# Editing a minibinder against toxin RelE1

The starting design is a 66-residue minibinder that rests its first and third helices against toxin RelE1 from Pseudomonadota.

Starting design: MPAFSRSFYEVLKILFPDFSDEEIEDMFNRAARVVEERGLDPKSPEGKTFFVEAFNRFAEELRRAR

Target: MPRLIWSPAALWDVERLYRFLADKNPDAARRAAKSIREGMNILRDQPGAGRPVEDMEPEFREWFITFGDSGYVSLYRFDGETAVVLAVRHQREAGY

Structure prediction before any mutation:
């Protein structure tokens, strides 16, 4: 089964996203982080489910995670054995 | 600990549900100590990166010991 690894940048992205919500609604922050976790865990079974990214090498993909009326976009790469989460952003943020 | 480290601690508990709260706390504290011993600012990009690299290493070690 493919391994899922969080890069330093990705973990700190999730903290940033968590903190943004936690100032207004701690429960929403927890739910968002859980949604990100659950969404990324799908890639342990389906590492090719993400979409290719224009102008990047084939191993790089984006994966969309729904949360309420919006969502998150993760950038990850898969080398055949390990999926490494490289970044996470809110769908309304500019790229990586 | 820096203020943002509390929210990071909470995020780690959520993202690594295969570890108990005690295991997360131990790995968190060990990673923080390594950053301090290296003289890195935990708020700097270098300190943040080093922390996560240490945390991931400790998590991998614990998984292998199971």
């Amino acid at each position: 089964m493919p391994r899922l690894i969080w890069s330093p940048a990705a973990l700190w992205d999730v903290e940033r996203l968590y903190r943004f919500l936690a100032d207004k609604n701690p429960d929403a922050a927890r739910r968002a982080a859980k949604s990100i976790r659950e969404g990324m865990n799908i890639l342990r079974d389906q590492p090719g489910a993400g979409r290719p990214v224009e102008d990047m090498e084939p191993e790089f993909r984006e994966w969309f995670i729904t949360f309420g009326d919006s969502g998150y976009v993760s950038l990850y790469r898969f080398d055949g054995e390990t999926a490494v989460v490289l970044a996470v952003r809110h769908q309304r943020e500019a790229g990586y | 600990m820096p203020a943002f480290s509390r929210s990071f601690y909470e995020v780690l508990k959520i993202l690594f549900p295969d570890f108990s709260d005690e295991e997360i706390e131990d790995m968190f504290n060990r990673a923080a100590r390594v950053v301090e011993e290296r003289g890195l600012d935990p708020k700097s990009p270098e300190g943040k990166t080093f922390f996560v690299e240490a945390f991931n290493r400790f998590a991998e070690e614990l998984r292998r010991a199971r």

Binder helix 1 lays Phe8, Val11, Leu12 and Leu15 across a largely hydrophobic patch that includes the target's Trp6, Leu11, Trp12, Val14 and Tyr18. Helix 3 adds Lys48, Thr49, Val52 and Asn56 along the target's stretch from Trp6 to Trp12.

All structures and binding outcomes here come from computation, not measurement. Each variant is made from the incumbent, the best design so far, and compared with it.

## E53D

Binder Glu53, in helix 3, only grazes target Pro8. What does shortening it to aspartate do?

Predicted binding is about the same, and the incumbent stays. Asp53 keeps both the charge and the marginal contact, which probably explains why.

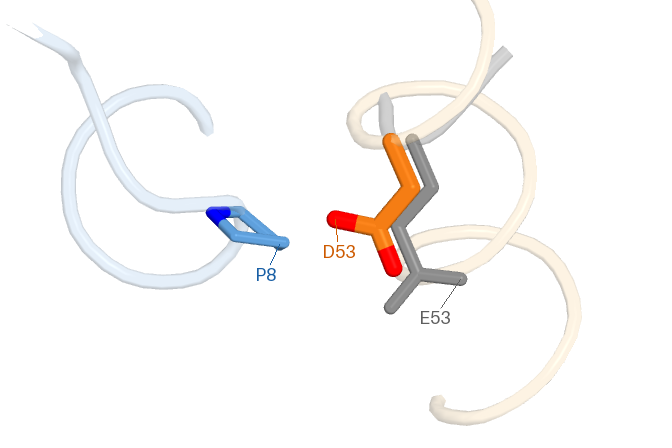
E53D is shown by target Pro8, with the old side chain gray, the new one orange and the target blue. Throughout, dashed lines are the polar contacts of just the one model drawn; a bond that most other predictions lack is treated as absent in the text.

## L12F/L15Y

In binder helix 1, Leu12 touches target Leu11, while Leu15 meets target Trp6, Val14 and Arg37. How do aromatic rings fare in their place?

The modelled interface deteriorates sharply, and both edits are dropped. Phe12 still touches Leu11, and Tyr15 adds target Leu11 and Ala33, with hydrogen bonds to the backbone of Ala33 and Arg37. The extra contacts do not explain the loss, though crowding might.

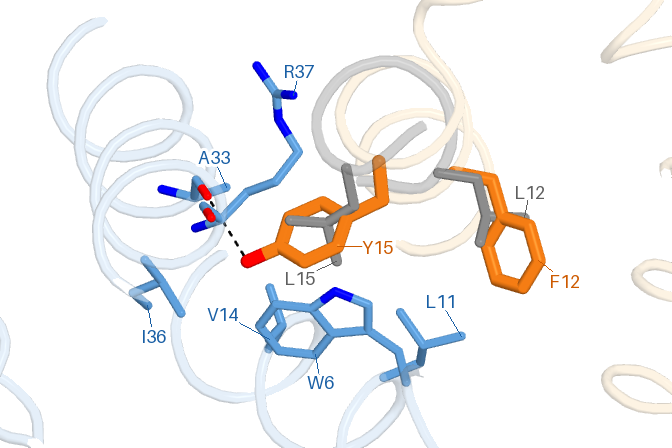
L12F/L15Y is shown with target Trp6, Leu11, Val14, Ala33 and Arg37.

## A3G

Binder Ala3, in the opening loop, has no lasting target contact. Does changing it to glycine matter?

The variant is predicted to bind better and becomes the incumbent. Gly3 has no lasting contact either, but binder Phe16 gains target Trp6 while binder Glu10 loses target Tyr18. A more flexible loop may let the binder settle differently.

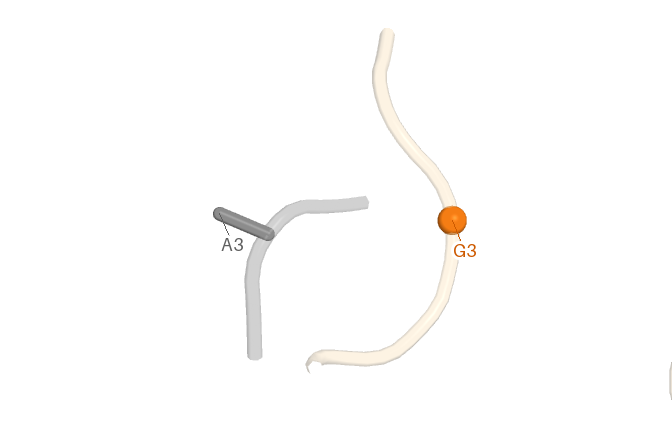
A3G is shown with the old binder laid onto the new pose and no target residue close enough to draw.

## S7A/R64A

Binder Ser7, in helix 1, hydrogen-bonds to target Glu15 and touches target Tyr18; binder Arg64, in helix 3, has no regular target partner. What if both become alanine?

The predicted effect is neutral, so neither edit is kept. Ala7 loses the hydrogen bond but stays against Tyr18, suggesting that the bond contributes little.

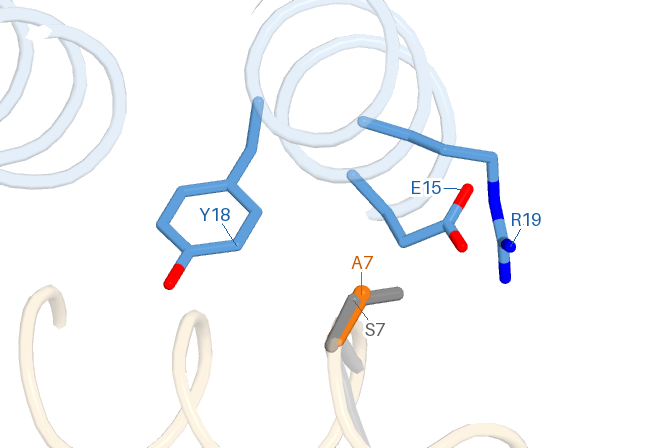
S7A is shown with target Glu15, Tyr18 and Arg19.

## S7A

What happens when the only edit removes the hydroxyl of binder Ser7, the neighbor of target Glu15 and Tyr18?

The variant is about level by the score, and serine stays. Ala7 touches target Tyr18 and Arg19, while binder Val11 loses Glu15. Alanine's preference for helices may offset the missing hydrogen bond.

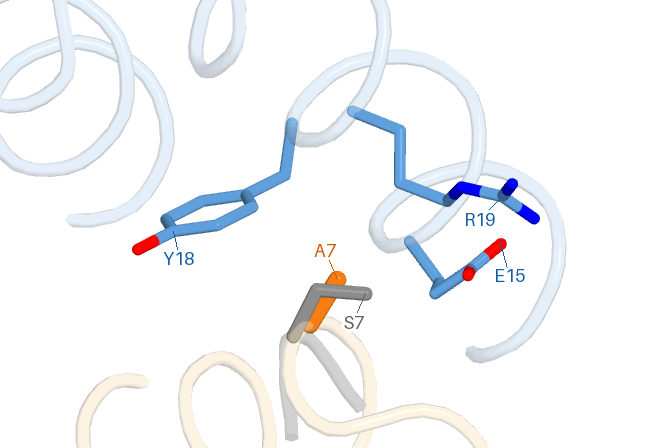
The single edit S7A appears beside target Glu15, Tyr18 and Arg19.

## L15Q/E60R

Binder Leu15 lies against target Trp6, Val14 and Arg37, and the incumbent's Glu60, in helix 3, forms a salt bridge with target Arg3. What follows from glutamine and arginine, respectively?

The variant is predicted to bind worse and is set aside. Gln15 touches target Leu11 and Arg37, the salt bridge disappears, and binder Phe16 and Asn56 lose their hold on target Trp6. Either polarity in a hydrophobic site or the charge reversal could be responsible.

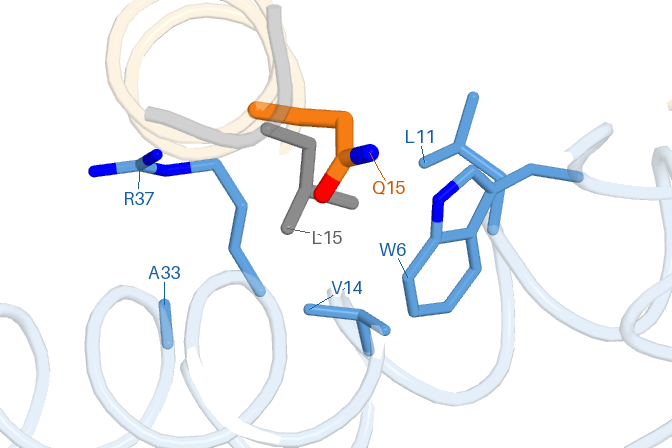
L15Q is shown among target Trp6, Leu11, Val14, Ala33 and Arg37.

## P17E/V52W

Binder Pro17, in a loop, touches target Arg37, and Val52, in binder helix 3, sits against target Pro8, Leu11 and Trp12. How do glutamate at 17 and tryptophan at 52 compare?

They are far inferior by the score and are discarded. Glu17 touches Arg37 without forming a salt bridge. Trp52 loses Trp12, binder Lys48 loses its backbone hydrogen bond to that residue, and binder Phe16 leaves target Trp6 and Leu11. The large ring may wedge the surfaces apart, although its effect is not isolated.

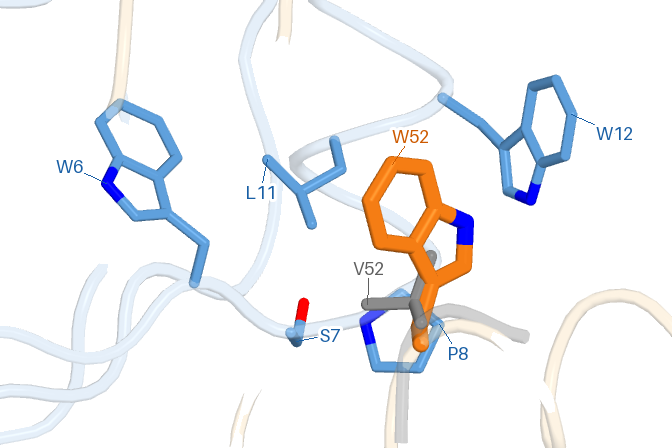
V52W is shown with target Trp6, Pro8, Leu11 and Trp12.

## R30A

The binder's Arg30, in helix 2, makes no stable target contact. What does trimming it to alanine do?

The modelled interface holds about steady, and the edit is not kept. Binder Glu10 regains target Tyr18, but Ala30 remains outside the interface, presumably why it matters little.

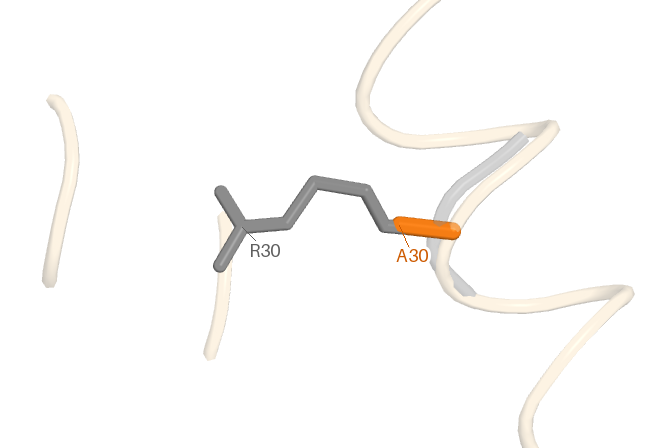
R30A is shown with no target residue near enough to draw.

## L12F

Binder Leu12 leans on target Leu11. What does phenylalanine do here on its own?

The predicted effect is strongly negative, so leucine stays. Phe12 keeps Leu11, but binder Phe16, Val52 and Glu60 lose target Trp6, Trp12 and Arg3, respectively. The ring probably disturbs the wider fit, and could by itself account for the L12F/L15Y result.

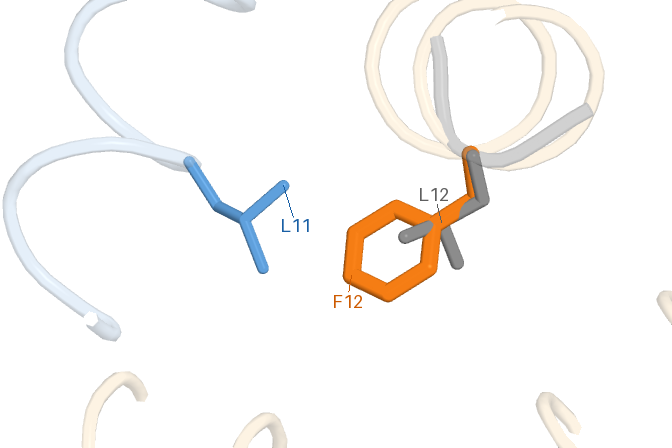
L12F is shown beside target Leu11.

## L12M/I14D

Binder Leu12 touches target Leu11. Nearby in helix 1, Ile14 lies against target Arg30, Ala33 and Lys34, its backbone hydrogen-bonding to target Arg37. What comes of methionine at 12 and aspartate at 14?

Predicted binding is far worse, and the incumbent stays. No reliable pose emerges, so the new contacts are unknown. Despite the positive charges nearby, aspartate may be a poor substitute for isoleucine's nonpolar packing, but methionine could also contribute.

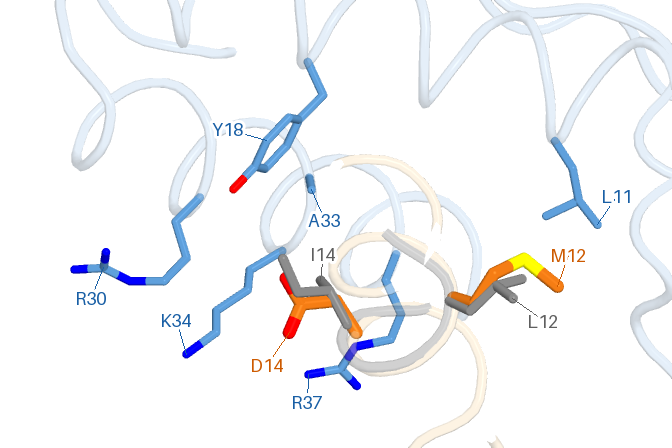
L12M/I14D is shown with target Leu11, Arg30, Ala33, Lys34 and Arg37.

## I14V/L15A

Binder Ile14 meets target Arg30, Ala33, Lys34 and Arg37, while binder Leu15 covers target Trp6, Val14 and Arg37. What if they shrink to valine and alanine?

The modelled interface deteriorates, and the pair is dropped. The new valine touches target Ala33, Ile36 and Arg37. Ala15 retains only Trp6, adding a hydrogen bond from its own backbone, and binder Leu12 loses target Leu11. The smaller side chains probably leave the site underfilled.

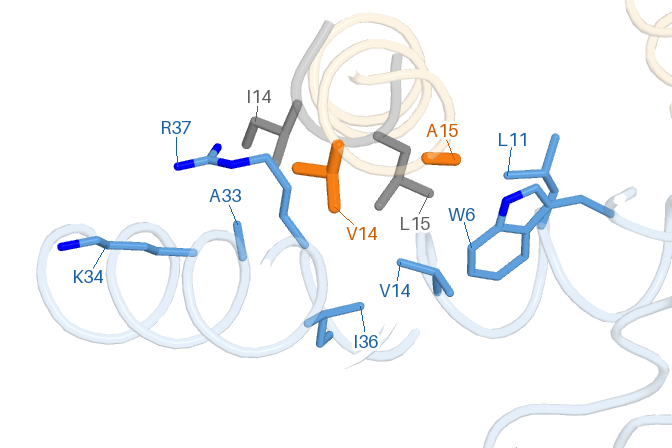
I14V/L15A is shown with target Trp6, Val14, Ala33, Ile36 and Arg37.

## S7K/V52I

Binder Ser7 contacts target Glu15 and Tyr18, and binder Val52 contacts target Pro8, Leu11 and Trp12. How does the design respond to lysine at 7 and isoleucine at 52?

It is predicted to bind much worse, so neither edit survives. Lys7 touches target Tyr18 and Arg19 without bridging to Glu15. Ile52 loses Trp12, and the backbone hydrogen bond from binder Lys48 goes too. The resemblance to V52W suggests limited room at 52, though lysine near Arg19 could add repulsion.

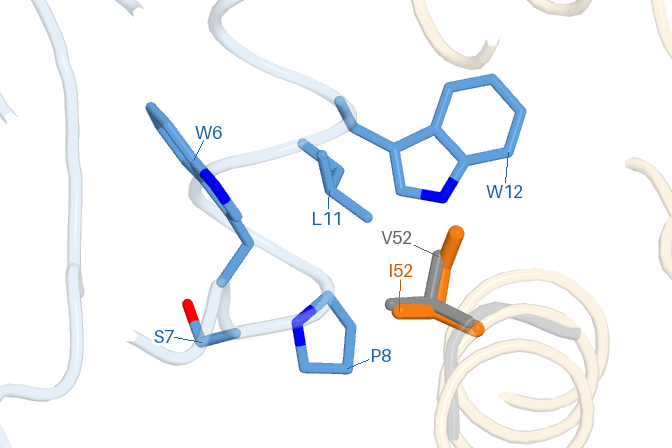
V52I is shown with target Trp6, Pro8, Leu11 and Trp12.

## L15F/K48Q

Binder Leu15 rests on target Trp6, Val14 and Arg37. Lys48, in binder helix 3, lies against target Trp12 and hydrogen-bonds to it through its own backbone. What do phenylalanine at 15 and glutamine at 48 change?

Predicted binding hardly moves, and the incumbent remains. Gln48 preserves both interactions, and Phe15 adds target Leu11 to the old contacts. Among other shifts, binder Leu12 loses Leu11 and binder Phe16 loses Trp6. Position 15 apparently accepts a nonpolar ring, and 48 seems not to need a charge.

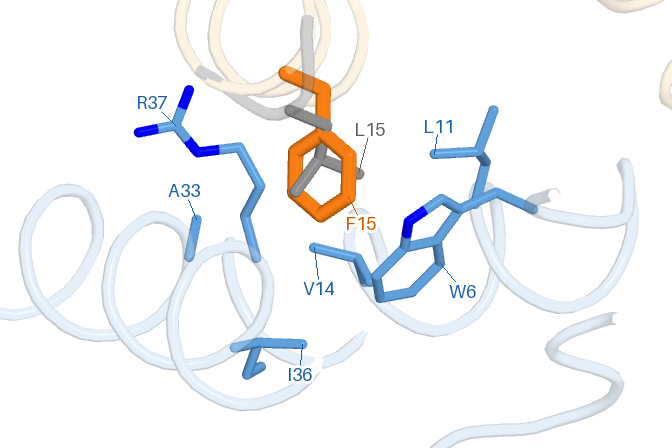
L15F is shown among target Trp6, Leu11, Val14 and Arg37.

## K48V

Binder Lys48 holds target Trp12 through packing and a backbone hydrogen bond. What is the effect of valine here?

By the score this variant is far inferior, and lysine stays. Val48 still touches Trp12, but the hydrogen bond is gone, and binder Phe16, Val52 and Glu60 lose target Leu11, Trp12 and Arg3, respectively. Unlike lysine and glutamine, valine branches next to the backbone, which may shift the helix out of bonding position.

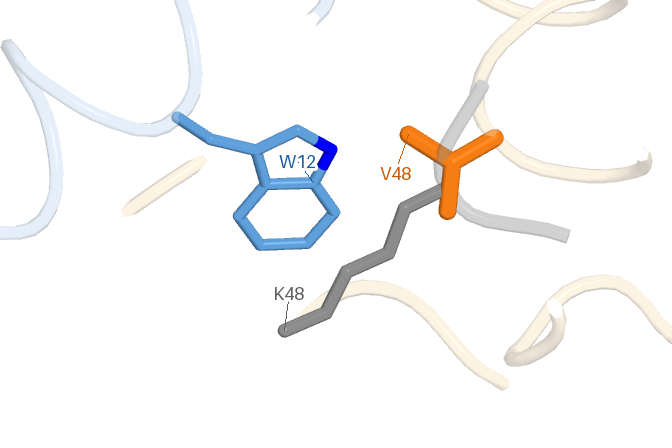
K48V is shown beside target Trp12.

## S5P/E37R

Binder Ser5, in the opening loop, just brushes target Glu15; binder Glu37, in helix 2, has no lasting target contact. What happens with proline at 5 and arginine at 37?

The modelled interface improves, and both edits join A3G in the incumbent. Pro5 rests on target Trp12, while the new arginine finds no regular target partner. Binder Ser7 and Glu10 gain packing against target Glu15 and Tyr18, though binder Val52 loses Trp12. Proline may stiffen the loop and cover the tryptophan ring, but neither edit is tested alone.

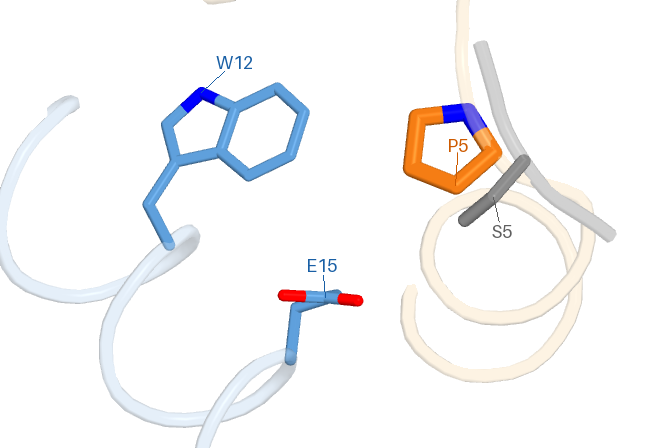
S5P is shown with target Trp12 and Glu15.

## V11D/L15S

In helix 1, binder Val11 meets target Val14, Glu15 and Tyr18, and binder Leu15 meets target Trp6, Val14 and Arg37. How do aspartate at 11 and serine at 15 fare?

The predicted effect is large and negative, leaving the incumbent in place. The variant has no dependable pose. Polar groups are costly to withdraw from water, so they probably suit the patch around target Val14 poorly, and aspartate may also repel Glu15.

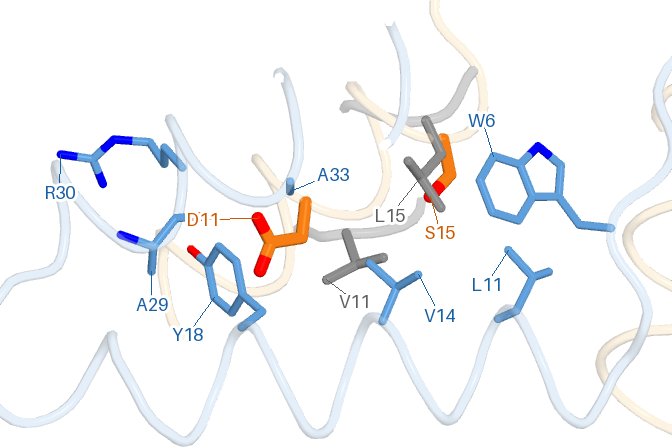
V11D/L15S is laid onto the earlier design's pose, beside target Trp6, Leu11, Val14 and Tyr18.

## E60Q

In the present incumbent, binder Glu60 has no stable target contact. Does neutralizing it to glutamine matter?

The two designs are about equal by the score, so glutamate stays. Gln60 only skims target Arg3, suggesting that the intermittent salt bridge here is dispensable.

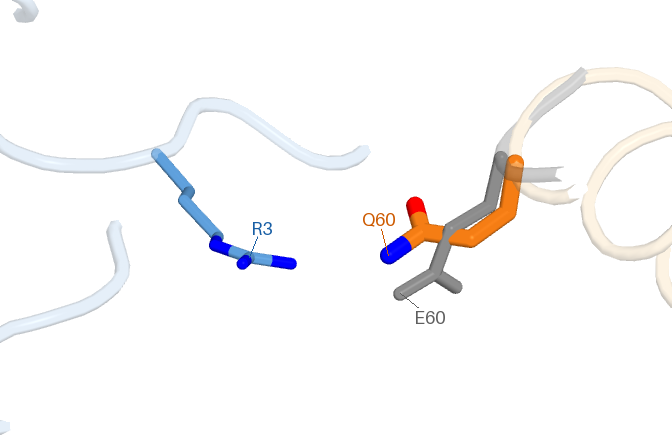
E60Q is shown near target Arg3.

## F8L/F55W

Binder Phe8, in helix 1, touches target Leu11, Trp12 and Glu15; binder Phe55, in helix 3, has no consistent target contact. What results from leucine at 8 and tryptophan at 55?

The variant is superior by the score and becomes the incumbent. Leu8 keeps Trp12 and Glu15, and Trp55 stays out of regular contact. Binder Val52 regains Trp12, while binder Phe16 loses Leu11. Shrinking one side chain and enlarging another may repack the binder, but their contributions cannot be separated.

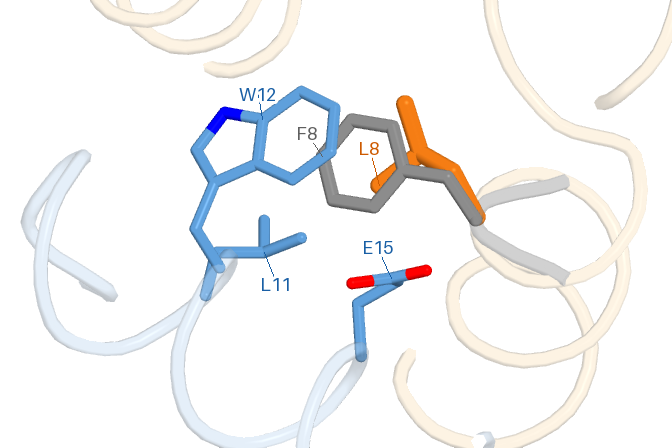
F8L is shown with target Leu11, Trp12 and Glu15.

## A3G/S5P/F8L/E37R/F55W

The best design overall carries these five edits. It has a confidently modelled interface and is predicted to bind far better than the start.

Final design: MPGFPRSLYEVLKILFPDFSDEEIEDMFNRAARVVERRGLDPKSPEGKTFFVEAWNRFAEELRRAR

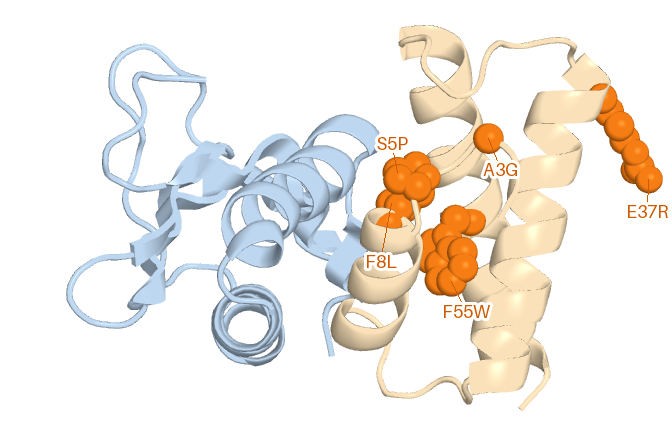
The final complex shows the target in pale blue and the binder in pale orange, with side chains that differ from the start as orange spheres.

The predictions favor a binder that covers the target's Trp6, Leu11, Trp12 and Val14 region with closely fitting nonpolar side chains. In binder helix 1, that means Leu8, Val11, Leu12, Ile14 and leucine or perhaps phenylalanine at 15. In the opening loop, they favor Gly3 and, as part of a pair, Pro5 against target Trp12.

In binder helix 3, they favor compact Val52 and a long side chain such as lysine or glutamine at 48, with its backbone hydrogen bond to target Trp12 intact. Binder Asn56 also bonds to the backbone of target Trp6, while binder positions 7, 53 and 60 tolerate mild edits.

The predictions argue most directly against phenylalanine at binder position 12 and valine at 48. Paired edits also caution against aspartate at 11 or 14, small or strongly polar residues at 15, and extra bulk at 52.